# Reading a nanobody interface with leucine-responsive regulatory protein

Target, leucine-responsive regulatory protein from Pseudomonadota: MIKGSVSLVDASKVGRPITIMVQVTIENERLDLLEEDKQRFVTCPQVQQVYYVTGDFDFLLVINVRDMAEYEALTRELFFASGNIKSFRTIVSMQNAKQEMTVIIE

Starting nanobody: EVQLVESGGGLVQPGGSLRLSCAASGFTFKVVESSWVRQAPGKGLEWVATINEYTGDKDYVDSVKGRFTISRDNAKKSLYLQMNSLRAEDTAVYYCAKAALLGGGDYRIYRGQGTLVTVSS

The predicted pose of the binder on its target:
């Protein structure tokens, strides 16, 4: 069942061409602290996607920014202004070969 | 072991000044940014100020621009926050935070235990 539709916008054509994936590790997985961090990520406009993941880190963020200076400013609000972020790893996309939000319908 | 120890907090009247200090020790990785963050009673953490350890460039949240000055003394391994024209809304626990670069785009954030600043008549 289709509940709605969305339009996809090429971020490079609206002035935020740099896509950054961030692997975030938290200090404490206590539910209240985890929810605080998640809410901070979700409410940040530059953060396009937030995943709470299995594996060697806790969150994967997908972020679009104008330049690396904007990213540096975001790290202060997203990561430094949290008592629960232990570390983060920045992965800058060299090319967005495919970036789709739709799924195949059979 | 990395340690960050804040000091200089206290009770001050509105319009007053305080100088916060953060003594750093035990870093084996390169510190790339140093920051002050604060938590007002019943509120979340708020970023206040940052100094870039390479360039010396400083940045501040709008609410403290012109009143607060971040600085450092590399010989003493100390970070400072000079707070002037203090207001009741500046009441918070202030934390020193530093990001160390581990390589490959990995950053480790270290935080101290905080120092309480109360601005009250």
């Amino acid at each position: 069942m289709i509940k709605g539709s969305v339009s996809l916008v090429d971020a490079s054509k609206v002035g935020r061409p740099i896509t950054i994936m961030v692997q975030v590790t938290i200090e404490n997985e206590r539910l209240d602290l985890l929810e605080e961090d998640k809410q901070r990520f979700v409410t940040c406009p530059q953060v396009q996607q937030v995943y709470y993941v299995t594996g060697d880190f806790d969150f994967l963020l997908v972020i679009n920014v104008r330049d690396m200076a904007e990213y540096e400013a975001l790290t202060r609000e997203l990561f430094f202004a949290s008592g629960n972020i232990k570390s983060f790893r920045t992965i800058v996309s060299m090319q967005n070969a495919k970036q789709e939000m739709t799924v195949i319908i059979e | 072991e990395v340690q960050l120890v804040e000091s200089g907090g206290g009770l001050v009247q509105p319009g007053g000044s305080l100088r916060l200090s953060c003594a750093a020790s035990g870093f084996t990785f390169k510190v790339v940014e140093s920051s002050w963050v604060r938590q007002a009673p019943g509120k979340g953490l708020e970023w206040v100020a940052t100094i870039n350890e390479y360039t010396g460039d400083k940045d501040y949240v709008d609410s403290v621009k012109g009143r607060f000055t971040i600085s450092r003394d590399n010989a003493k391994k100390s970070l400072y926050l000079q707070m002037n024209s203090l207001r009741a809304e500046d009441t918070a626990v202030y934390y020193c935070a530093k990001a160390a670069l581990l390589g490959g785009g990995d950053y480790r954030i270290y935080r101290g235990q905080g120092t309480l600043v109360t601005v009250s008549s």

The site on the target runs from a helix carrying Arg76, Phe79 and Phe80, through a loop, into a strand spanning Lys86 to Thr90. The nanobody's CDR3 pairs with that strand through backbone hydrogen bonds, while CDR1, CDR2 and framework residues help cover the helix and loop. Numbering is sequential along each chain and follows no antibody scheme.

Every structure and outcome here is a computed view of the interface, with no laboratory measurement behind it. Each mutant is made from and compared with the reference, the best design so far.

## 1. G105E

G105E leaves the ranking essentially unchanged and is not kept. This CDR3 position makes a backbone hydrogen bond to target Thr90 with either residue, and the added carboxylate finds no partner.

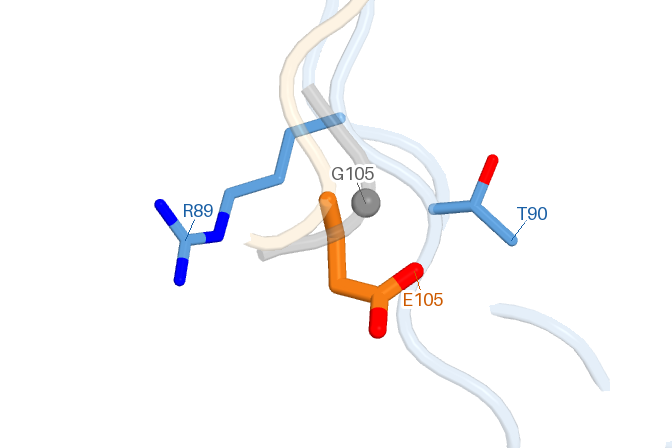
G105E beside target Arg89 and Thr90, with the old side chain gray, the new one orange and target residues blue. Dashes in these pictures mark polar contacts in a single prediction; only those that persist from model to model count as bonds in the text.

## 2. Y107F

Y107F is expected neither to help nor to hurt, so the reference stands. Both rings rest against target Phe88, and the backbone hydrogen bond to that residue persists. The tyrosine hydroxyl appears dispensable.

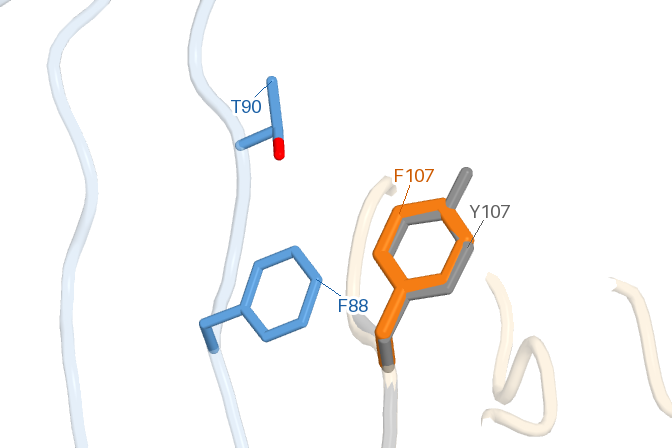
Y107F with target Phe88 and Thr90.

## 3. T50H

The T50H mutant ranks about level with the reference and is set aside. In CDR2, histidine leans on target Arg76 as threonine does. Binder Glu33 gains contact with target Phe80, but binder Asp59 loses its salt bridge to Arg76, possibly an even trade.

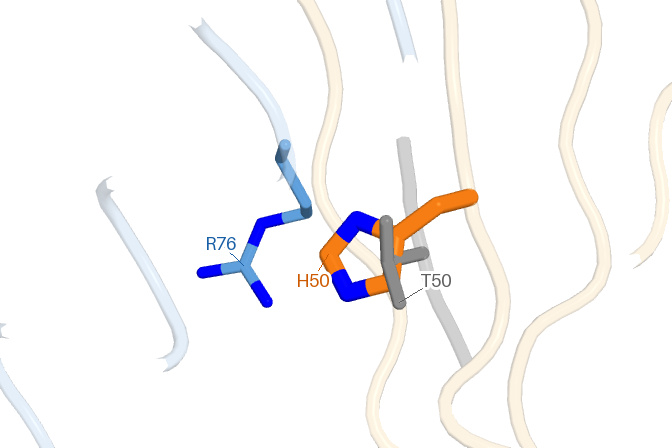
T50H next to target Arg76.

## 4. A99L

With A99L, predicted binding hardly moves, and alanine stays. Alanine touches target Phe80, while the longer leucine also reaches Phe88. That extra hydrophobic contact brings no net gain, and binder Thr50 loses touch with target Arg76.

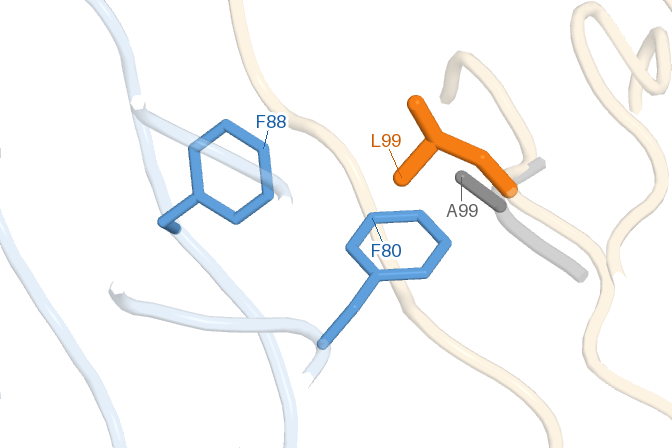
A99L with target Phe80 and Phe88.

## 5. D106Y

D106Y is predicted to stabilize the complex, and this mutant becomes the reference. Aspartate forms a salt bridge with target Arg89, whereas tyrosine only lies against it. Binder Ile109 also loses contact with target Ile85, so the contacts do not explain the gain. One possibility is that aspartate, a poor strand former, suits this paired stretch of backbone badly.

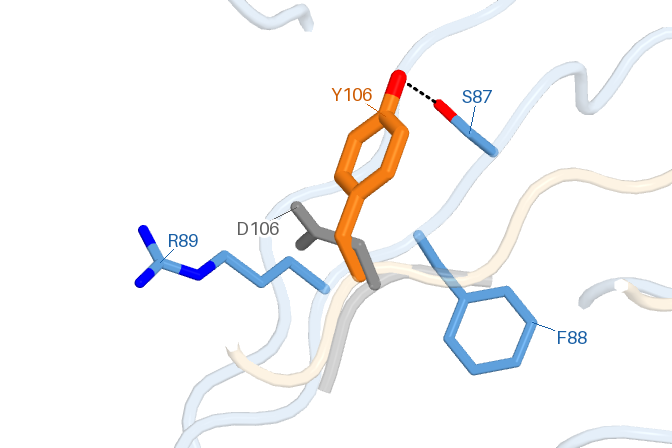
D106Y alongside target Ser87, Phe88 and Arg89.

## 6. G104P

G104P is predicted to boost binding greatly and is carried forward. Glycine's backbone hydrogen bond to target Arg89 disappears, and proline only grazes that residue. Binder Asp59 and Tyr106 gain packing against target Arg76 and Phe88, respectively, while binder Glu33 loses its salt bridge to Arg76 and binder Ala97 leaves target Phe80. The benefit may be conformational: proline restricts the backbone and could hold CDR3 ready to pair.

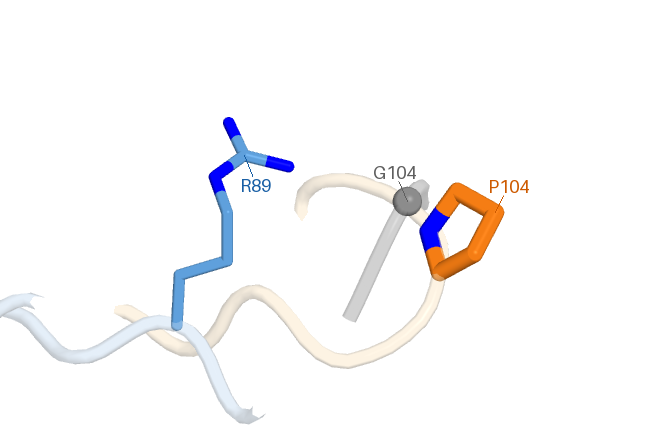
G104P near target Arg89.

## 7. A99S

A99S makes little difference to the ranking and is dropped. Serine, polar but still small, keeps alanine's contact with target Phe80. Around target Arg76, binder Glu33 regains its salt bridge as binder Asp59 loses its packing.

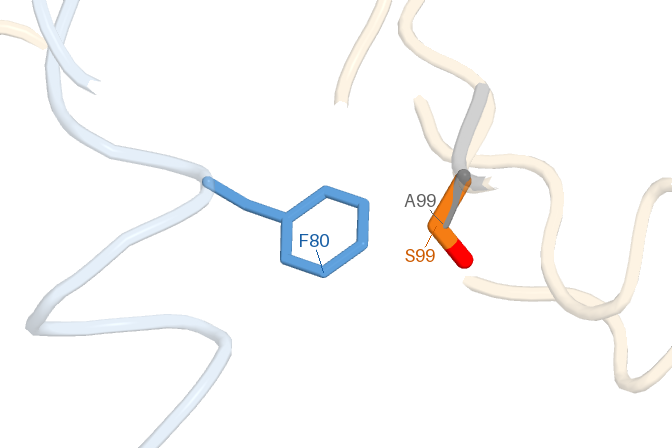
A99S beside target Phe80.

## 8. Y106E

The Y106E mutant is predicted to bind about as tightly as the reference, which stays. Tyrosine spans target Ser87, Phe88 and Arg89, while glutamate touches only Arg89, without a salt bridge. With binder Pro104 present, the ring seems optional and a negative charge tolerable, suggesting that aspartate's drawback is not charge alone.

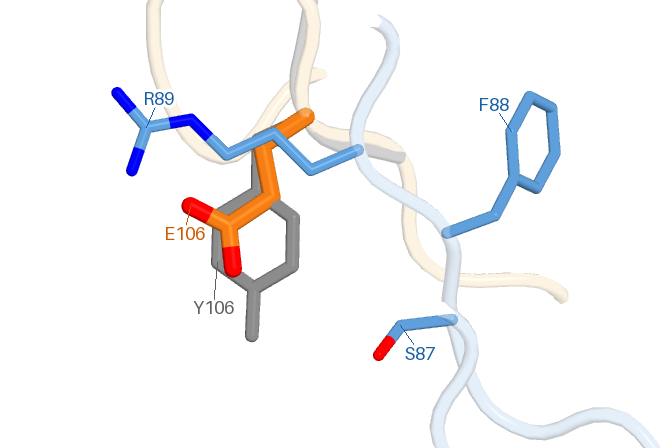
Y106E with target Ser87, Phe88 and Arg89.

## 9. P104L and Y106R

Together, P104L and Y106R are predicted to destabilize the complex severely, and neither is kept. Leu104 restores the backbone hydrogen bond to target Arg89 but gives up proline's rigidity. Arg106 loses tyrosine's contacts with target Ser87 and Phe88 and puts a positive charge against Arg89. A looser loop, repulsion or both could be responsible, and this mutant cannot separate them.

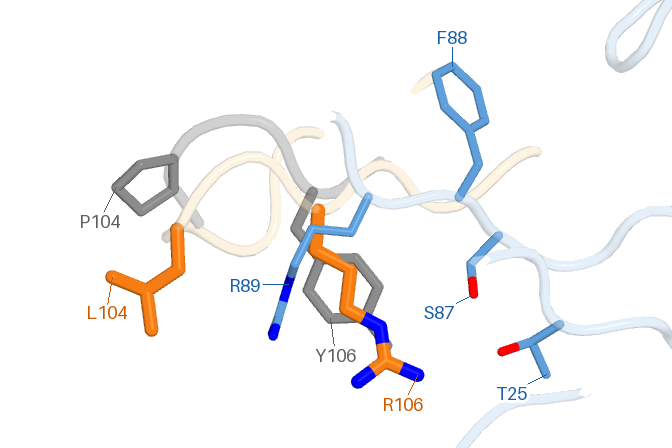
P104L and Y106R with target Thr25, Ser87, Phe88 and Arg89.

## 10. Y107P

Y107P ranks far lower and is discarded. Proline retains both packing and a backbone hydrogen bond with target Phe88, although binder Tyr106 slips off target Ser87. That small change hardly accounts for the drop. Proline lacks an amide hydrogen and fits strands poorly, so it probably strains the pairing.

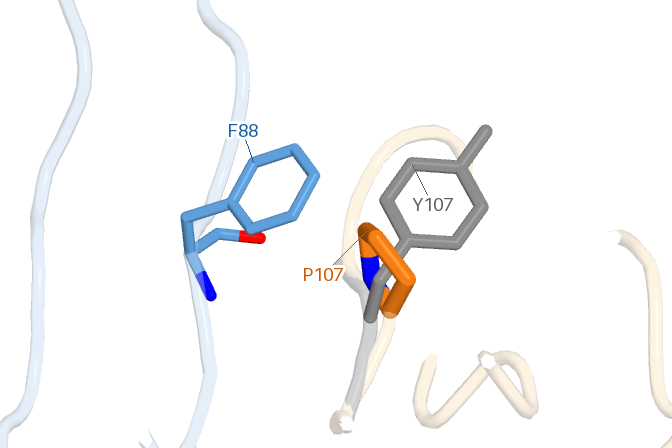
Y107P against target Phe88.

## 11. K30P

K30P has no appreciable effect on predicted binding, so lysine remains. Neither residue makes a lasting target contact from this CDR1 position. Binder Tyr106 loses its contact with target Phe88, apparently at little cost.

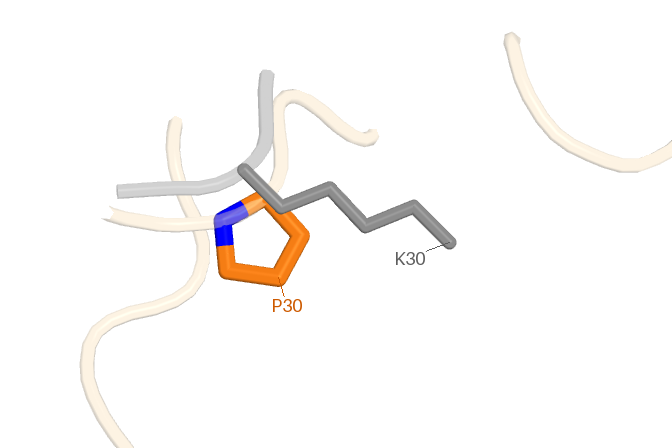
K30P, with no target residue near enough to draw.

## 12. Y106V

Y106V ranks alongside the reference without replacing it. Valine keeps the contact with target Arg89 and gives up Ser87 and Phe88, while binder Glu33 recovers its salt bridge to target Arg76. Again, tyrosine's broader footprint looks unnecessary.

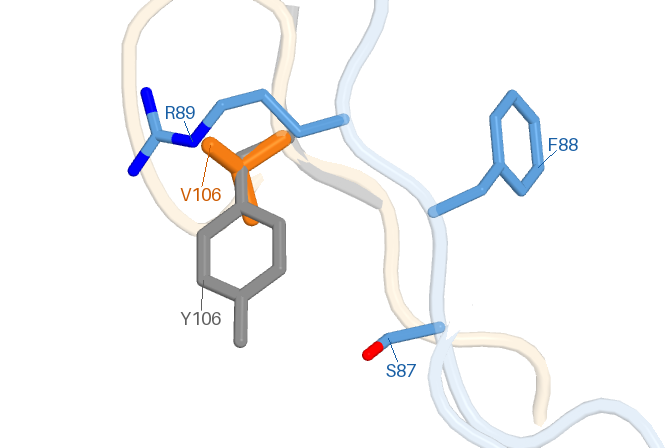
Y106V beside target Ser87, Phe88 and Arg89.

## 13. Y106F and Y107I

The mutant combining Y106F and Y107I is predicted to bind more tightly and becomes the reference. Phe106 still touches target Ser87 and Arg89 but no longer Phe88. Ile107 preserves tyrosine's packing and backbone hydrogen bond with Phe88. No new contact explains the gain. Isoleucine's preference for strands may contribute, though this pair alone cannot assign the credit.

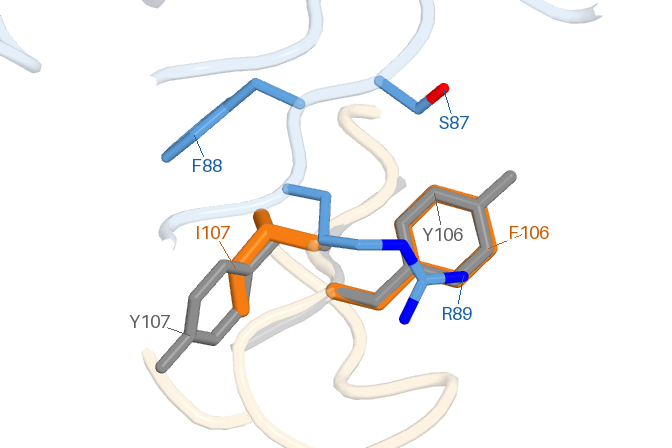
Y106F and Y107I with target Ser87, Phe88 and Arg89.

## 14. T50D and G105M

T50D with G105M is expected to be roughly neutral, and neither is adopted. Asp50 forms a salt bridge with target Arg76, which threonine only brushes. Met105 keeps the backbone bond to target Thr90 and adds packing there, while binder Arg108 gains a salt bridge to target Glu27. The added contacts bring no net benefit, perhaps because pairing charges means stripping water from them.

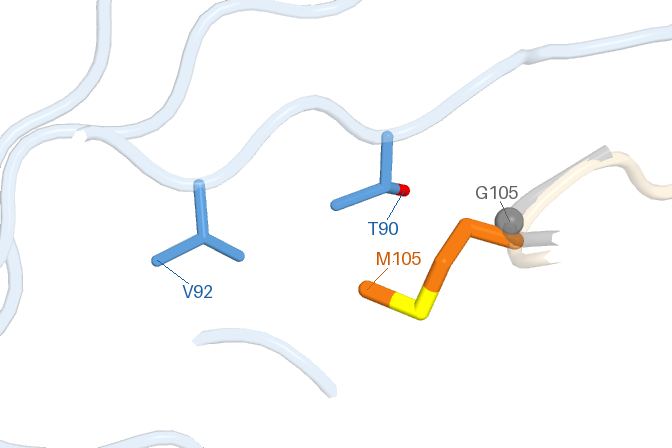
G105M near target Thr90 and Val92.

## 15. A99V

A99V is predicted to diminish binding sharply, so alanine is retained. Valine still meets target Phe80, but binder Trp47 and Asp59 both lose their hold on target Arg76. Gains elsewhere, including a salt bridge from binder Glu33 to Arg76, do not compensate. Since the larger leucine is tolerated in an earlier background, branching next to the backbone is a likelier cause than size.

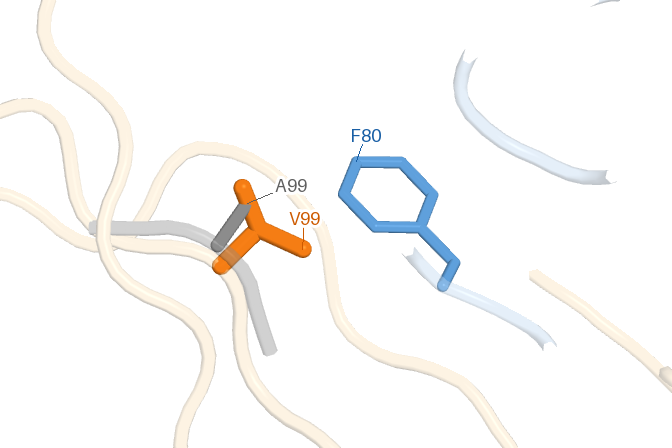
A99V next to target Phe80.

## 16. I107Y

I107Y is expected to hurt, and the reference keeps isoleucine. Both residues pack and hydrogen-bond with target Phe88, and binder Glu33 even regains its salt bridge to target Arg76. Because binder Phe106 is unchanged, this reversal isolates a benefit from Ile107, plausibly through strand preference or a closer fit.

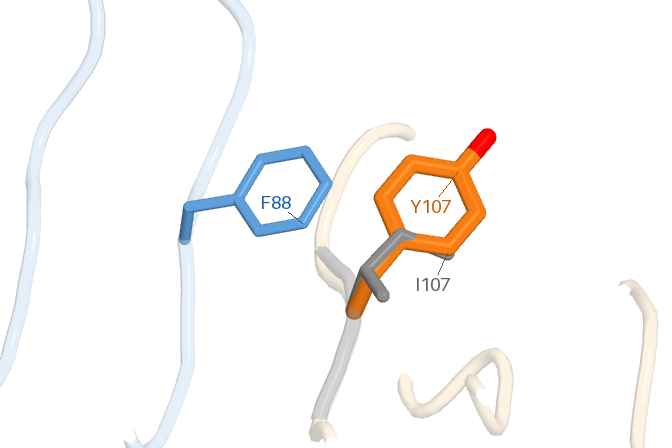
I107Y with target Phe88.

## 17. F106W

With F106W the ranking holds steady, and phenylalanine stays. The larger ring keeps target Arg89 but loses Ser87. Binder Arg108 picks up a salt bridge to target Glu27 and a hydrogen bond to the backbone of target Lys86, with no evident payoff.

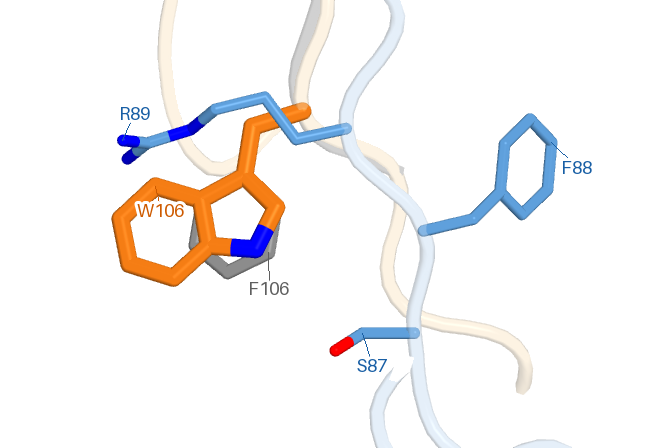
F106W alongside target Ser87, Phe88 and Arg89.

## 18. G105V

The G105V mutant is predicted to bind far more weakly and is not kept. Valine preserves the backbone bond to target Thr90 and adds packing against Arg89 and Thr90, so the contacts offer no explanation. Glutamate is tolerated here in the starting design, as is methionine alongside T50D. Valine's β-branch may therefore hinder the backbone shape needed beside binder Pro104.

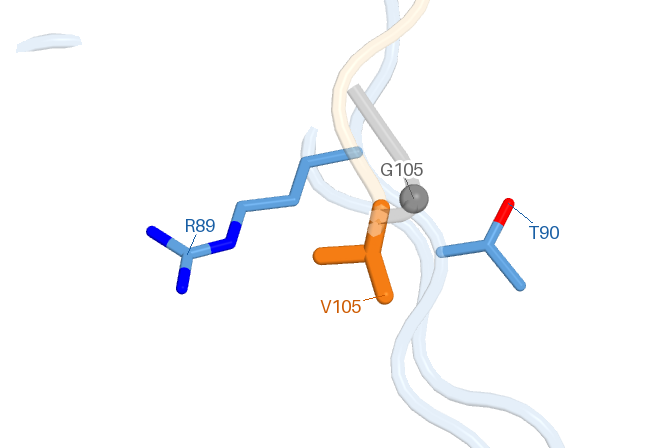
G105V beside target Arg89 and Thr90.

## What the target wants from a binder

The best design is mutant 13, which carries G104P, D106F and Y107I relative to the start. It ranks far higher than the starting nanobody, and its interface is predicted with confidence.

Final sequence: EVQLVESGGGLVQPGGSLRLSCAASGFTFKVVESSWVRQAPGKGLEWVATINEYTGDKDYVDSVKGRFTISRDNAKKSLYLQMNSLRAEDTAVYYCAKAALLGPGFIRIYRGQGTLVTVSS

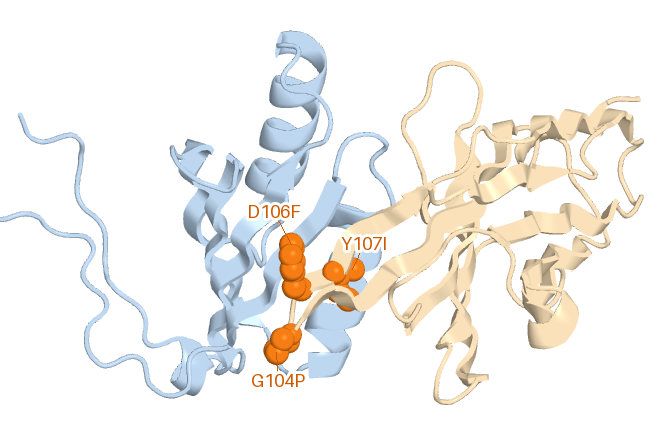
The whole final complex, with the target pale blue, the binder pale orange and side chains that differ from the start as orange spheres.

The predictions favor a CDR3 that pairs with the target strand, the backbones of binder Gly105, Ile107 and Ile109 bonding to target Thr90, Phe88 and Lys86, respectively. Ile109 also sits against target Phe79, Phe80 and Phe88. Binder Trp47 and Asp59 hold target Arg76, while binder Leu45 and Arg111 engage the loop before the strand. These four residues and Ile109 are never varied, so their roles rest on modelled contacts alone.

Among the binder positions tested, the predictions favor proline at 104 and isoleucine at 107, with no advantage in replacing Gly105 or Ala99. Position 106 accepts aromatic rings, valine or glutamate, but aspartate ranks below tyrosine and arginine remains suspect. The substitutions to avoid are valine at 99 or 105 and proline at 107. Overall, residues that suit the local backbone shape appear to matter more here than extra salt bridges or broader packing.